Target, the UPF0434 protein P24_03271 from Rhodospirillales: MQVTEQEAGQGKATGRDGATGSVDPKLLEILVCPLTKGPLRYDAERQELISDQARLAYPIRDGIPIMLVDEARQLDDSELKRR

Starting design, a 94-residue minibinder: SRELPERLVASLKEEFNLSDEDFDILYDNYVEAYFTKKSGSEITFPINIFESDGKIYFKVMAKDGSGYEMLERGSRNSLEEALDVIVSVVKANL

The two are predicted to dock like this:
């Protein structure tokens, strides 16, 4: 299922009570990587916004993207794009 | 589902006579489209597309060299309308 897999736009991880919420779609529309100013990919399963150029995954907690390098997970080698 | 990014890729392939090799689809909501301009220089369009509450949201960026530029972002009430905007934006920046 995609980002909107349950009901249009719900069911993503906000970390509530065993449930997941969804990130506000307007945030996905406007946010860019704070380091590279480049695009972010939304990983609904992990609730992350991924910057391939920075090789970082910014967490989304309770539907709120945490756009801080210190909070970001470093991508594993298997996650790196080939181009 | 991958329906949205696949429909986007299909529209770009038809409009620009491209093949599957010219795209990367990542997750259900992200496509990178790779073009070579007439000048011979390369340009990439990172494109987000996703559905929420019956609307289709999108963001089209461009990478020309090492920098990124936001070209267009918004939402439409149908996939067809959103795809038309995205195709038009890509065409205008080639």
């Amino acid at each position: 299922m995609q980002v909107t897999e349950q009901e249009a736009g719900q069911g993503k991880a906000t970390g509530r009570d065993g449930a997941t919420g969804s990130v506000d779609p307007k945030l996905l529309e406007i946010l860019v990587c704070p380091l590279t100013k480049g695009p972010l990919r939304y990983d609904a399963e992990r609730q992350e916004l991924i910057s391939d150029q920075a090789r970082l995954a910014y967490p989304i907690r309770d539907g709120i993207p945490i756009m801080l390098v210190d909070e970001a997970r470093q991508l594993d080698d298997s996650e790196l794009k080939r181009r | 589902s991958r329906e949205l990014p696949e429909r986007l890729v299909a529209s770009l392939k038809e409009e620009f006579n491209l093949s599957d090799e010219d795209f990367d689809i990542l997750y259900d909501n992200y496509v990178e489209a790779y073009f070579t301009k007439k000048s011979g220089s390369e340009i990439t369009f990172p494109i987000n597309i996703f559905e929420s509450d019956g609307k289709i949201y999108f963001k089209v960026m461009a990478k020309d060299g090492s920098g990124y530029e936001m070209l267009e972002r918004g939402s439409r009430n149908s996939l067809e309308e959103a795809l038309d905007v995205i195709v038009s934006v890509v065409k205008a920046n080639l």

All the structures and binding effects described here were computed, not measured.

In the starting model, the binder laid its beta sheet across three neighbouring patches of the target. At one end, binder F50, Y57, K59 and R73 met a short helix bearing target P25, L28 and E29. In the middle, binder Y30, P46, M61 and Y68 gathered around target P39, while binder N48 and N29 hydrogen-bonded to the backbone of target L40 and Y42, respectively. The other end was highly charged, with target R41, D43, K81 and R83 facing a mix of acidic and hydrophobic binder side chains.

The first design swapped in Y27F and S52D, and was predicted to be a stronger binder. In a binder loop, Y27 had rested against target R41, D43 and I50, hydrogen-bonding to the first two. Phenylalanine gave up those bonds but kept the packing and also reached target Y42, so the hydroxyl seemed dispensable. Binder position 52, on the third strand, lay against target P25 both before and after. Neither swap could be credited separately, and both went into the running best.

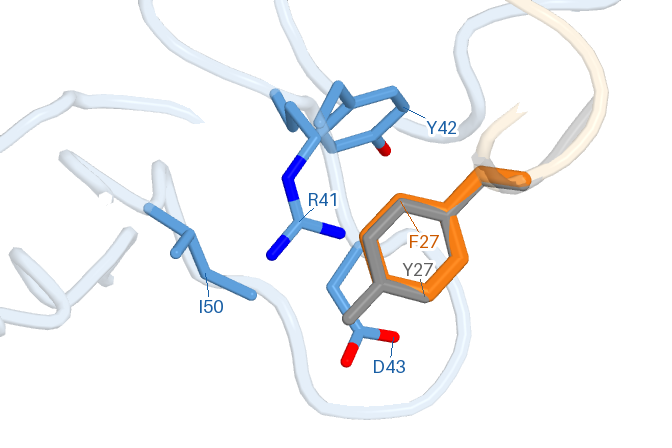
Binder Y27F beside target R41, Y42, D43 and I50, with the old side chain in gray, the new one in orange and target residues in blue. The close-ups each come from a single predicted structure, whose polar contacts are dashed; the text goes by what most predictions agree on, which may be fewer bonds.

Next came E21W, F27Y and N29I together, and the computed verdict was a large loss. The backbone of binder E21 had hydrogen-bonded to target R83, F27 had covered the patch around target I50, and N29 had bonded to the backbone of target Y42. The variant could not be placed reliably, so its new contacts were unknown. Isoleucine cannot replace an amide's hydrogen bond, which made N29I a suspect, though the bulky tryptophan or the restored tyrosine may have contributed.

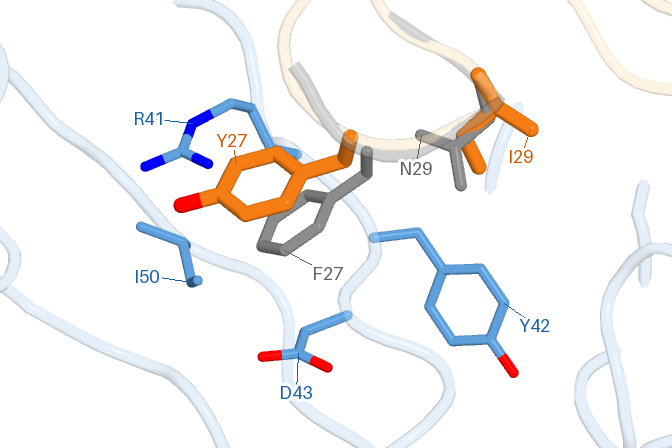
Binder F27Y and N29I near target R41, Y42, D43 and I50, with the variant laid onto the earlier pose.

L26Y alone probably impaired binding, and by a wide predicted margin. On the binder's first strand, leucine had leaned against target R41 and K81, whose long side chains offer hydrocarbon surface as well as charge. No convincing complex emerged with tyrosine, perhaps because its rigid ring was too large for that space.

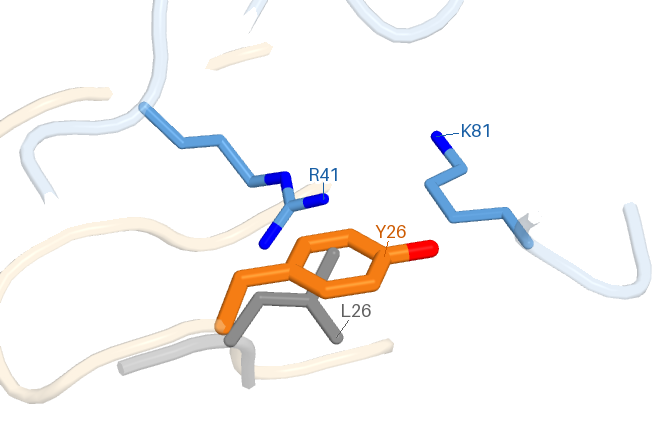
Binder L26Y beside target R41 and K81, superimposed on the earlier pose.

The combination of D24P, N48S and F50L appeared highly detrimental to modelled binding. Binder D24 had formed a salt bridge with target R83, N48 had bonded to the backbone of target L40, and F50 had spread over target T20, P25, L28 and E29. The new arrangement was too uncertain to read, but each swap had a plausible cost: proline disrupts strands, serine has less reach than asparagine, and leucine covers less surface than phenylalanine.

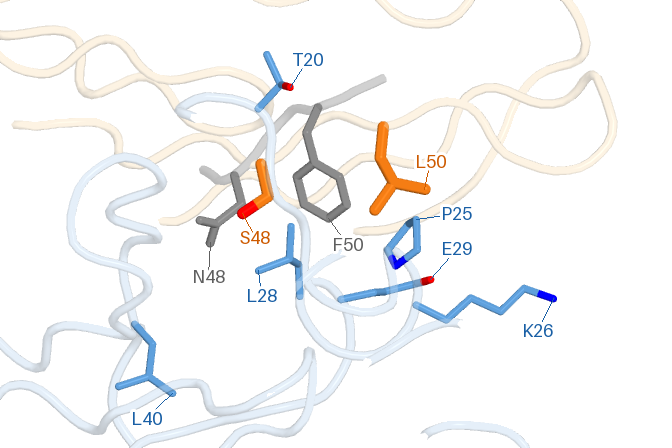
Binder F50L and N48S with target T20, P25, K26, L28, E29 and L40.

Our calculations indicated that Y34I disfavored complex formation. The tyrosine, on the binder's second strand, had lain against target R83, whereas isoleucine only grazed it. Binder D24 went from a salt bridge with that arginine to simple packing, and binder F27 and F50 lost touch with target Y42 and T20, respectively. A flat ring may support an arginine better than a short, branched side chain can.

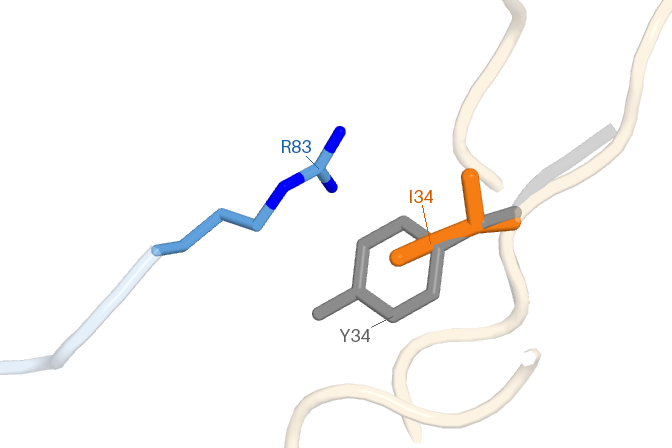
Binder Y34I next to target R83.

Incorporating F27D boosted predicted affinity. Where the ring had spanned target R41, Y42, D43 and I50, aspartate touched only R41, and binder N29 lost its hydrogen bond to the backbone of target Y42. These contacts did not explain the gain. A negative charge near the arginine might have helped, but no salt bridge was seen. The running best now carried D27 alongside S52D.

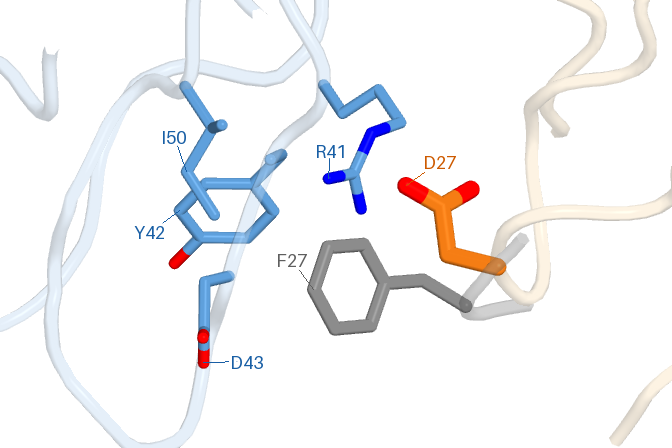
Binder F27D with target R41, Y42, D43 and I50.

Swapping in M61E and K63L was expected to leave a much weaker binder. Both sat on the binder's fourth strand, where M61 had covered target G38 and P39 and K63 had hydrogen-bonded to target Q53. The design found no dependable position on the target. Placing a carboxylate against proline could have been costly, as could removing the lysine's hydrogen bond, and the two effects could not be separated.

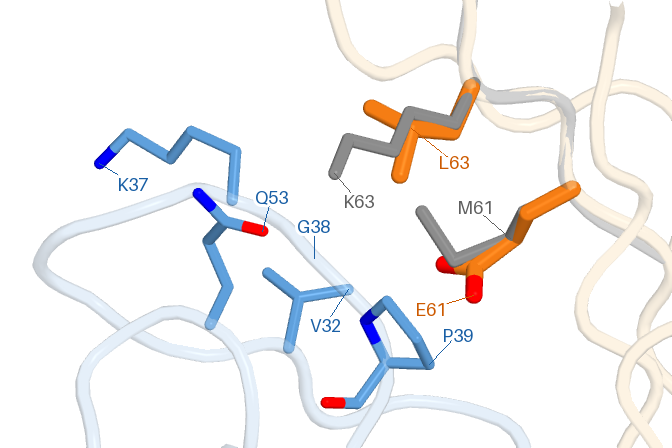
Binder M61E and K63L laid onto the earlier pose, near target V32, K37, G38, P39 and Q53.

For L26Q, the predicted verdict was a heavy loss. Glutamine kept the leucine's contact with target R41 but no longer met target K81. A neutral amide presumably offered that lysine too little, having neither a good hydrophobic surface nor an opposite charge.

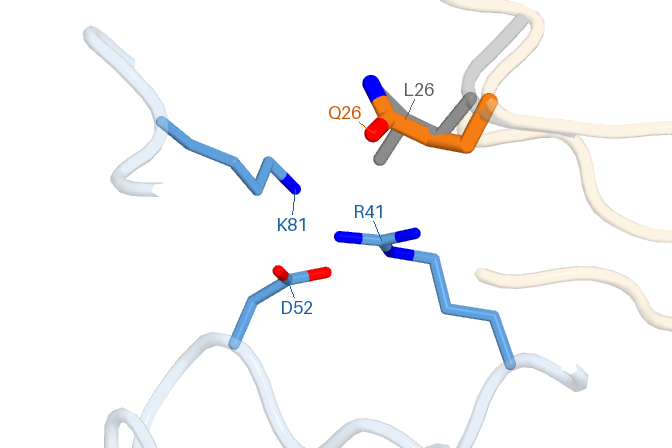
Binder L26Q among target R41, D52 and K81.

L26D probably made no real difference to binding, according to the model. Aspartate stayed against target R41 and replaced the leucine's packing against target K81 with a salt bridge. Taken with tyrosine and glutamine, this suggested that the position needed a compact residue able to engage the lysine, either by packing or by charge. Meanwhile binder D27 left target R41 and sat near the like-charged target D43, which may have cancelled any benefit. The running best kept its leucine.

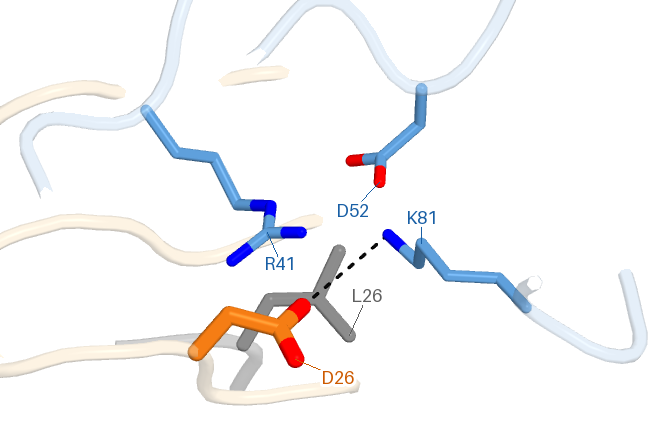
Binder L26D among target R41, D52 and K81.

Pairing E32K with N48R appeared severely detrimental to predicted binding. Binder E32, on the second strand, had been close to the acidic target D52 but also salt-bridged to target K81, so reversing its charge may just have traded one repulsion for another. Arginine at binder position 48 may have been too long to reproduce the bond to the backbone of target L40. With no trustworthy model of the complex, both ideas remained conjecture.

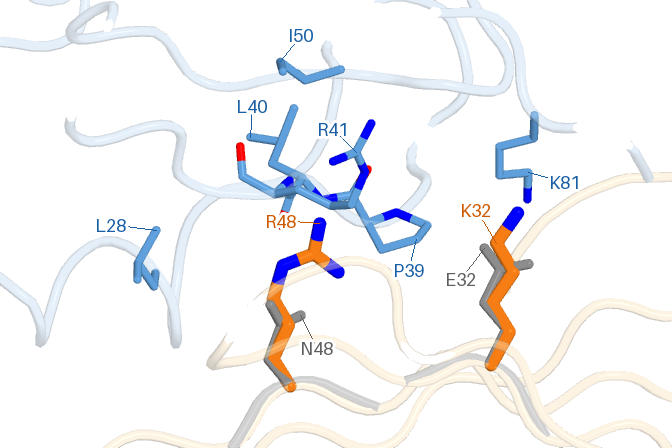
Binder N48R and E32K superimposed on the earlier pose, with target L28, P39, L40, R41, I50 and K81.

The calculations indicated that P46N was roughly neutral toward complex formation. Asparagine, on the binder's third strand, sat against target P39 just as proline had, so this contact did not seem to require the proline ring. The swap was not carried forward.

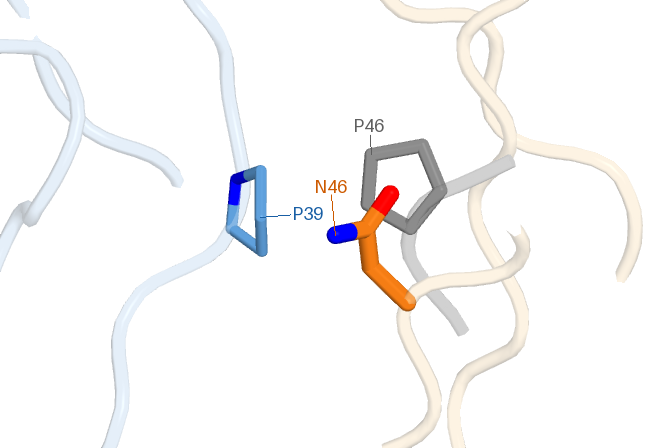
Binder P46N against target P39.

Incorporating R73L sharply reduced computed affinity. From the binder's fifth strand, the arginine had lain along target E29, and in the starting design the two had also formed a salt bridge. The leucine variant had no well-defined binding mode. A long, positive side chain likely suited this acidic spot on the helix better than a short, greasy one.

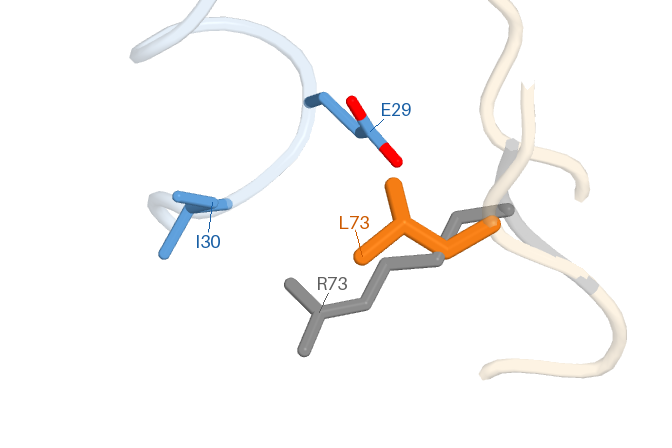
Binder R73L near target E29 and I30, laid onto the earlier pose.

Swapping in Y34Q left a far weaker binder in the prediction. Unlike the tyrosine, glutamine made no lasting contact with the target, and target R83 also lost its salt bridge to binder D24 and its hydrogen bond to the backbone of binder E21. Binder E32 was no longer near target D52, but any relief from that repulsion was not enough. As with isoleucine, removing the ring seemed to loosen the network around target R83.

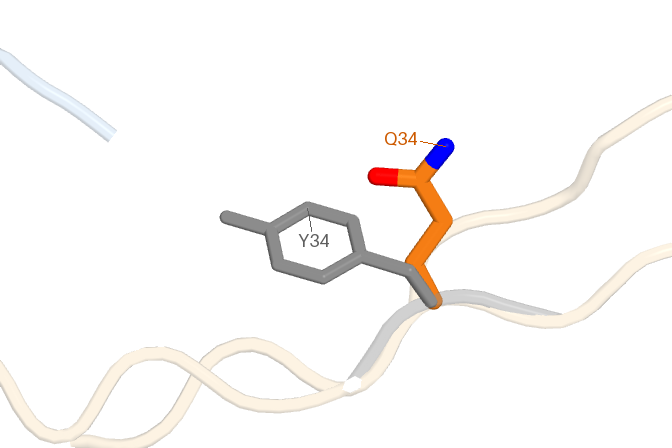
Binder Y34Q with the old binder laid onto the new pose, and no target residue close enough to draw.

The next design combined Y34D, N48I and K63S, and the modelled verdict was a large loss. The binder adopted a different pose, in which positions 34 and 63, formerly against target R83 and Q53, had no stable partners. Binder I48 touched target L28 in place of the asparagine's bond to the backbone of target L40. With the whole interface shifted, no single swap could take the blame.

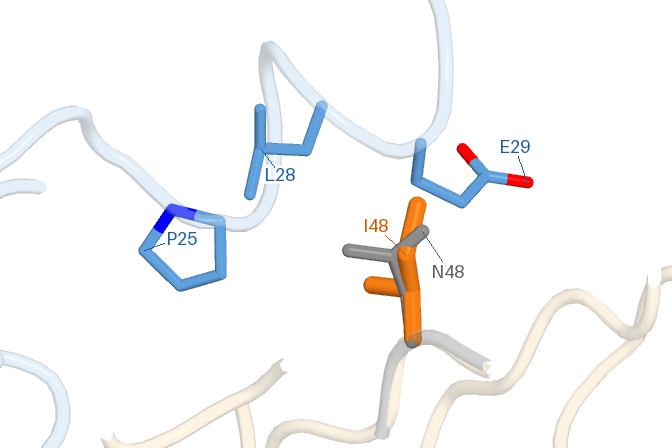
Binder N48I near target P25, L28 and E29, with the old binder laid onto the new pose.

F23E with E32D probably impaired binding, and the computed drop was steep. Binder F23, on the first strand, had only brushed target R83, and glutamate there found no regular partner. Binder D32 kept the salt bridge to target K81 and escaped the nearby charge of target D52, but binder D24 lost its bridge to target R83. These modest changes did not readily account for so large a drop.

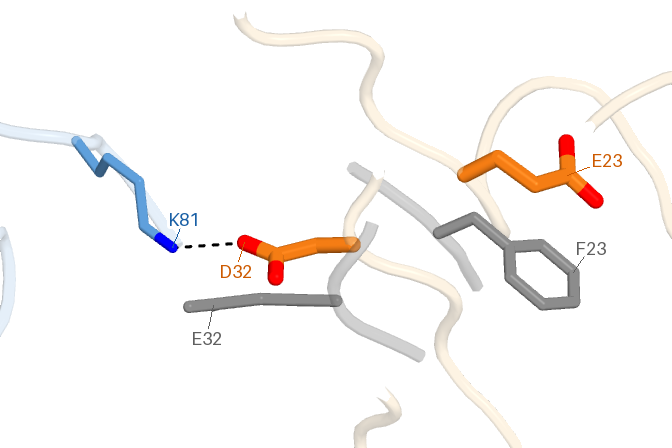
Binder E32D and F23E with target K81.

Together, D24E, L26D and D27F appeared beneficial to predicted binding, and this design became the running best. Binder E24 paired with target K81 instead of R83, and binder D26 kept the leucine's packing against target R41 while forming salt bridges to both R41 and K81. Binder F27 again spanned target R41, Y42, D43 and I50, and binder N29 regained its backbone bond to target Y42 and packed against it too. In exchange, binder E21 lost its hydrogen bond to target R83, Y30 its contact with target P39, and E32 its bridge to target K81.

Alone, L26D had been neutral, and phenylalanine at 27 had fared worse than aspartate when next to leucine. The ring may have suited D26 better by removing an adjacent acid that had strayed toward target D43, although D24E was never tested alone and could also have supplied the gain.

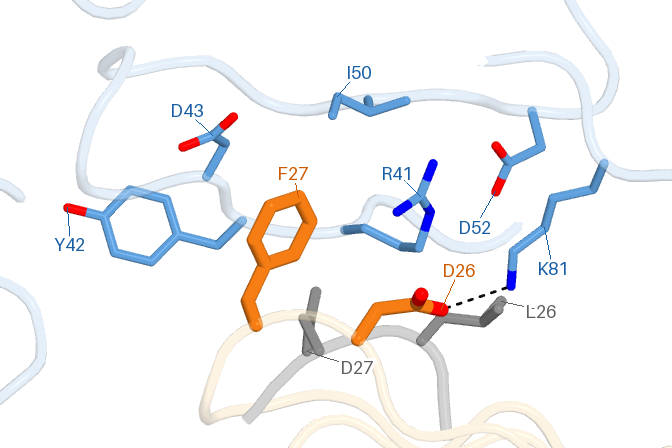
Binder D27F and L26D with target R41, Y42, D43, I50, D52 and K81.

That design was the best overall, with a confidently modelled interface and far better predicted binding than the start, from which it differed by D24E, L26D, Y27F and S52D.

Final sequence: SRELPERLVASLKEEFNLSDEDFEIDFDNYVEAYFTKKSGSEITFPINIFEDDGKIYFKVMAKDGSGYEMLERGSRNSLEEALDVIVSVVKANL

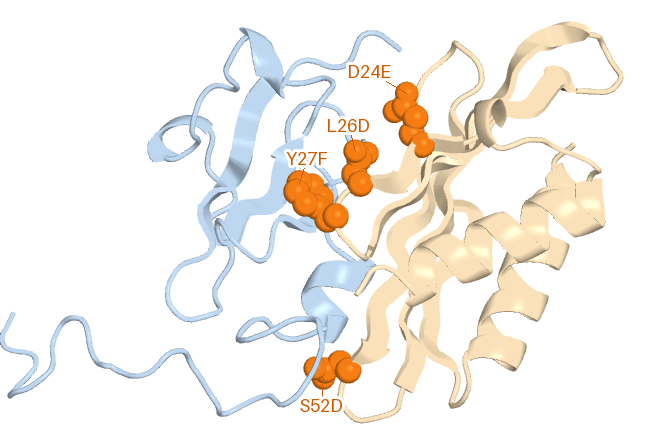
The whole final complex, with the target in pale blue, the binder in pale orange and side chains that differ from the start as orange spheres.

Overall, the predictions favored acids at binder positions 24 and 26 facing the target's R41 and K81 patch, combined with phenylalanine at 27 over target Y42 and I50. With leucine at 26, aspartate was preferred at 27, so these neighbours were best chosen together. Single swaps supported tyrosine at binder 34 against target R83 and arginine at 73 against target E29, while 46 accepted either proline or asparagine. The best design also kept binder N29 and N48 for bonding to the target backbone, F50 on the target helix and M61 by target P39, though these were only changed in groups. Binder K59 and Y68 contacted the target but went untested. The predictions argued most clearly against tyrosine or glutamine at binder 26, isoleucine or glutamine in place of the ring at 34, and leucine in place of the arginine at 73.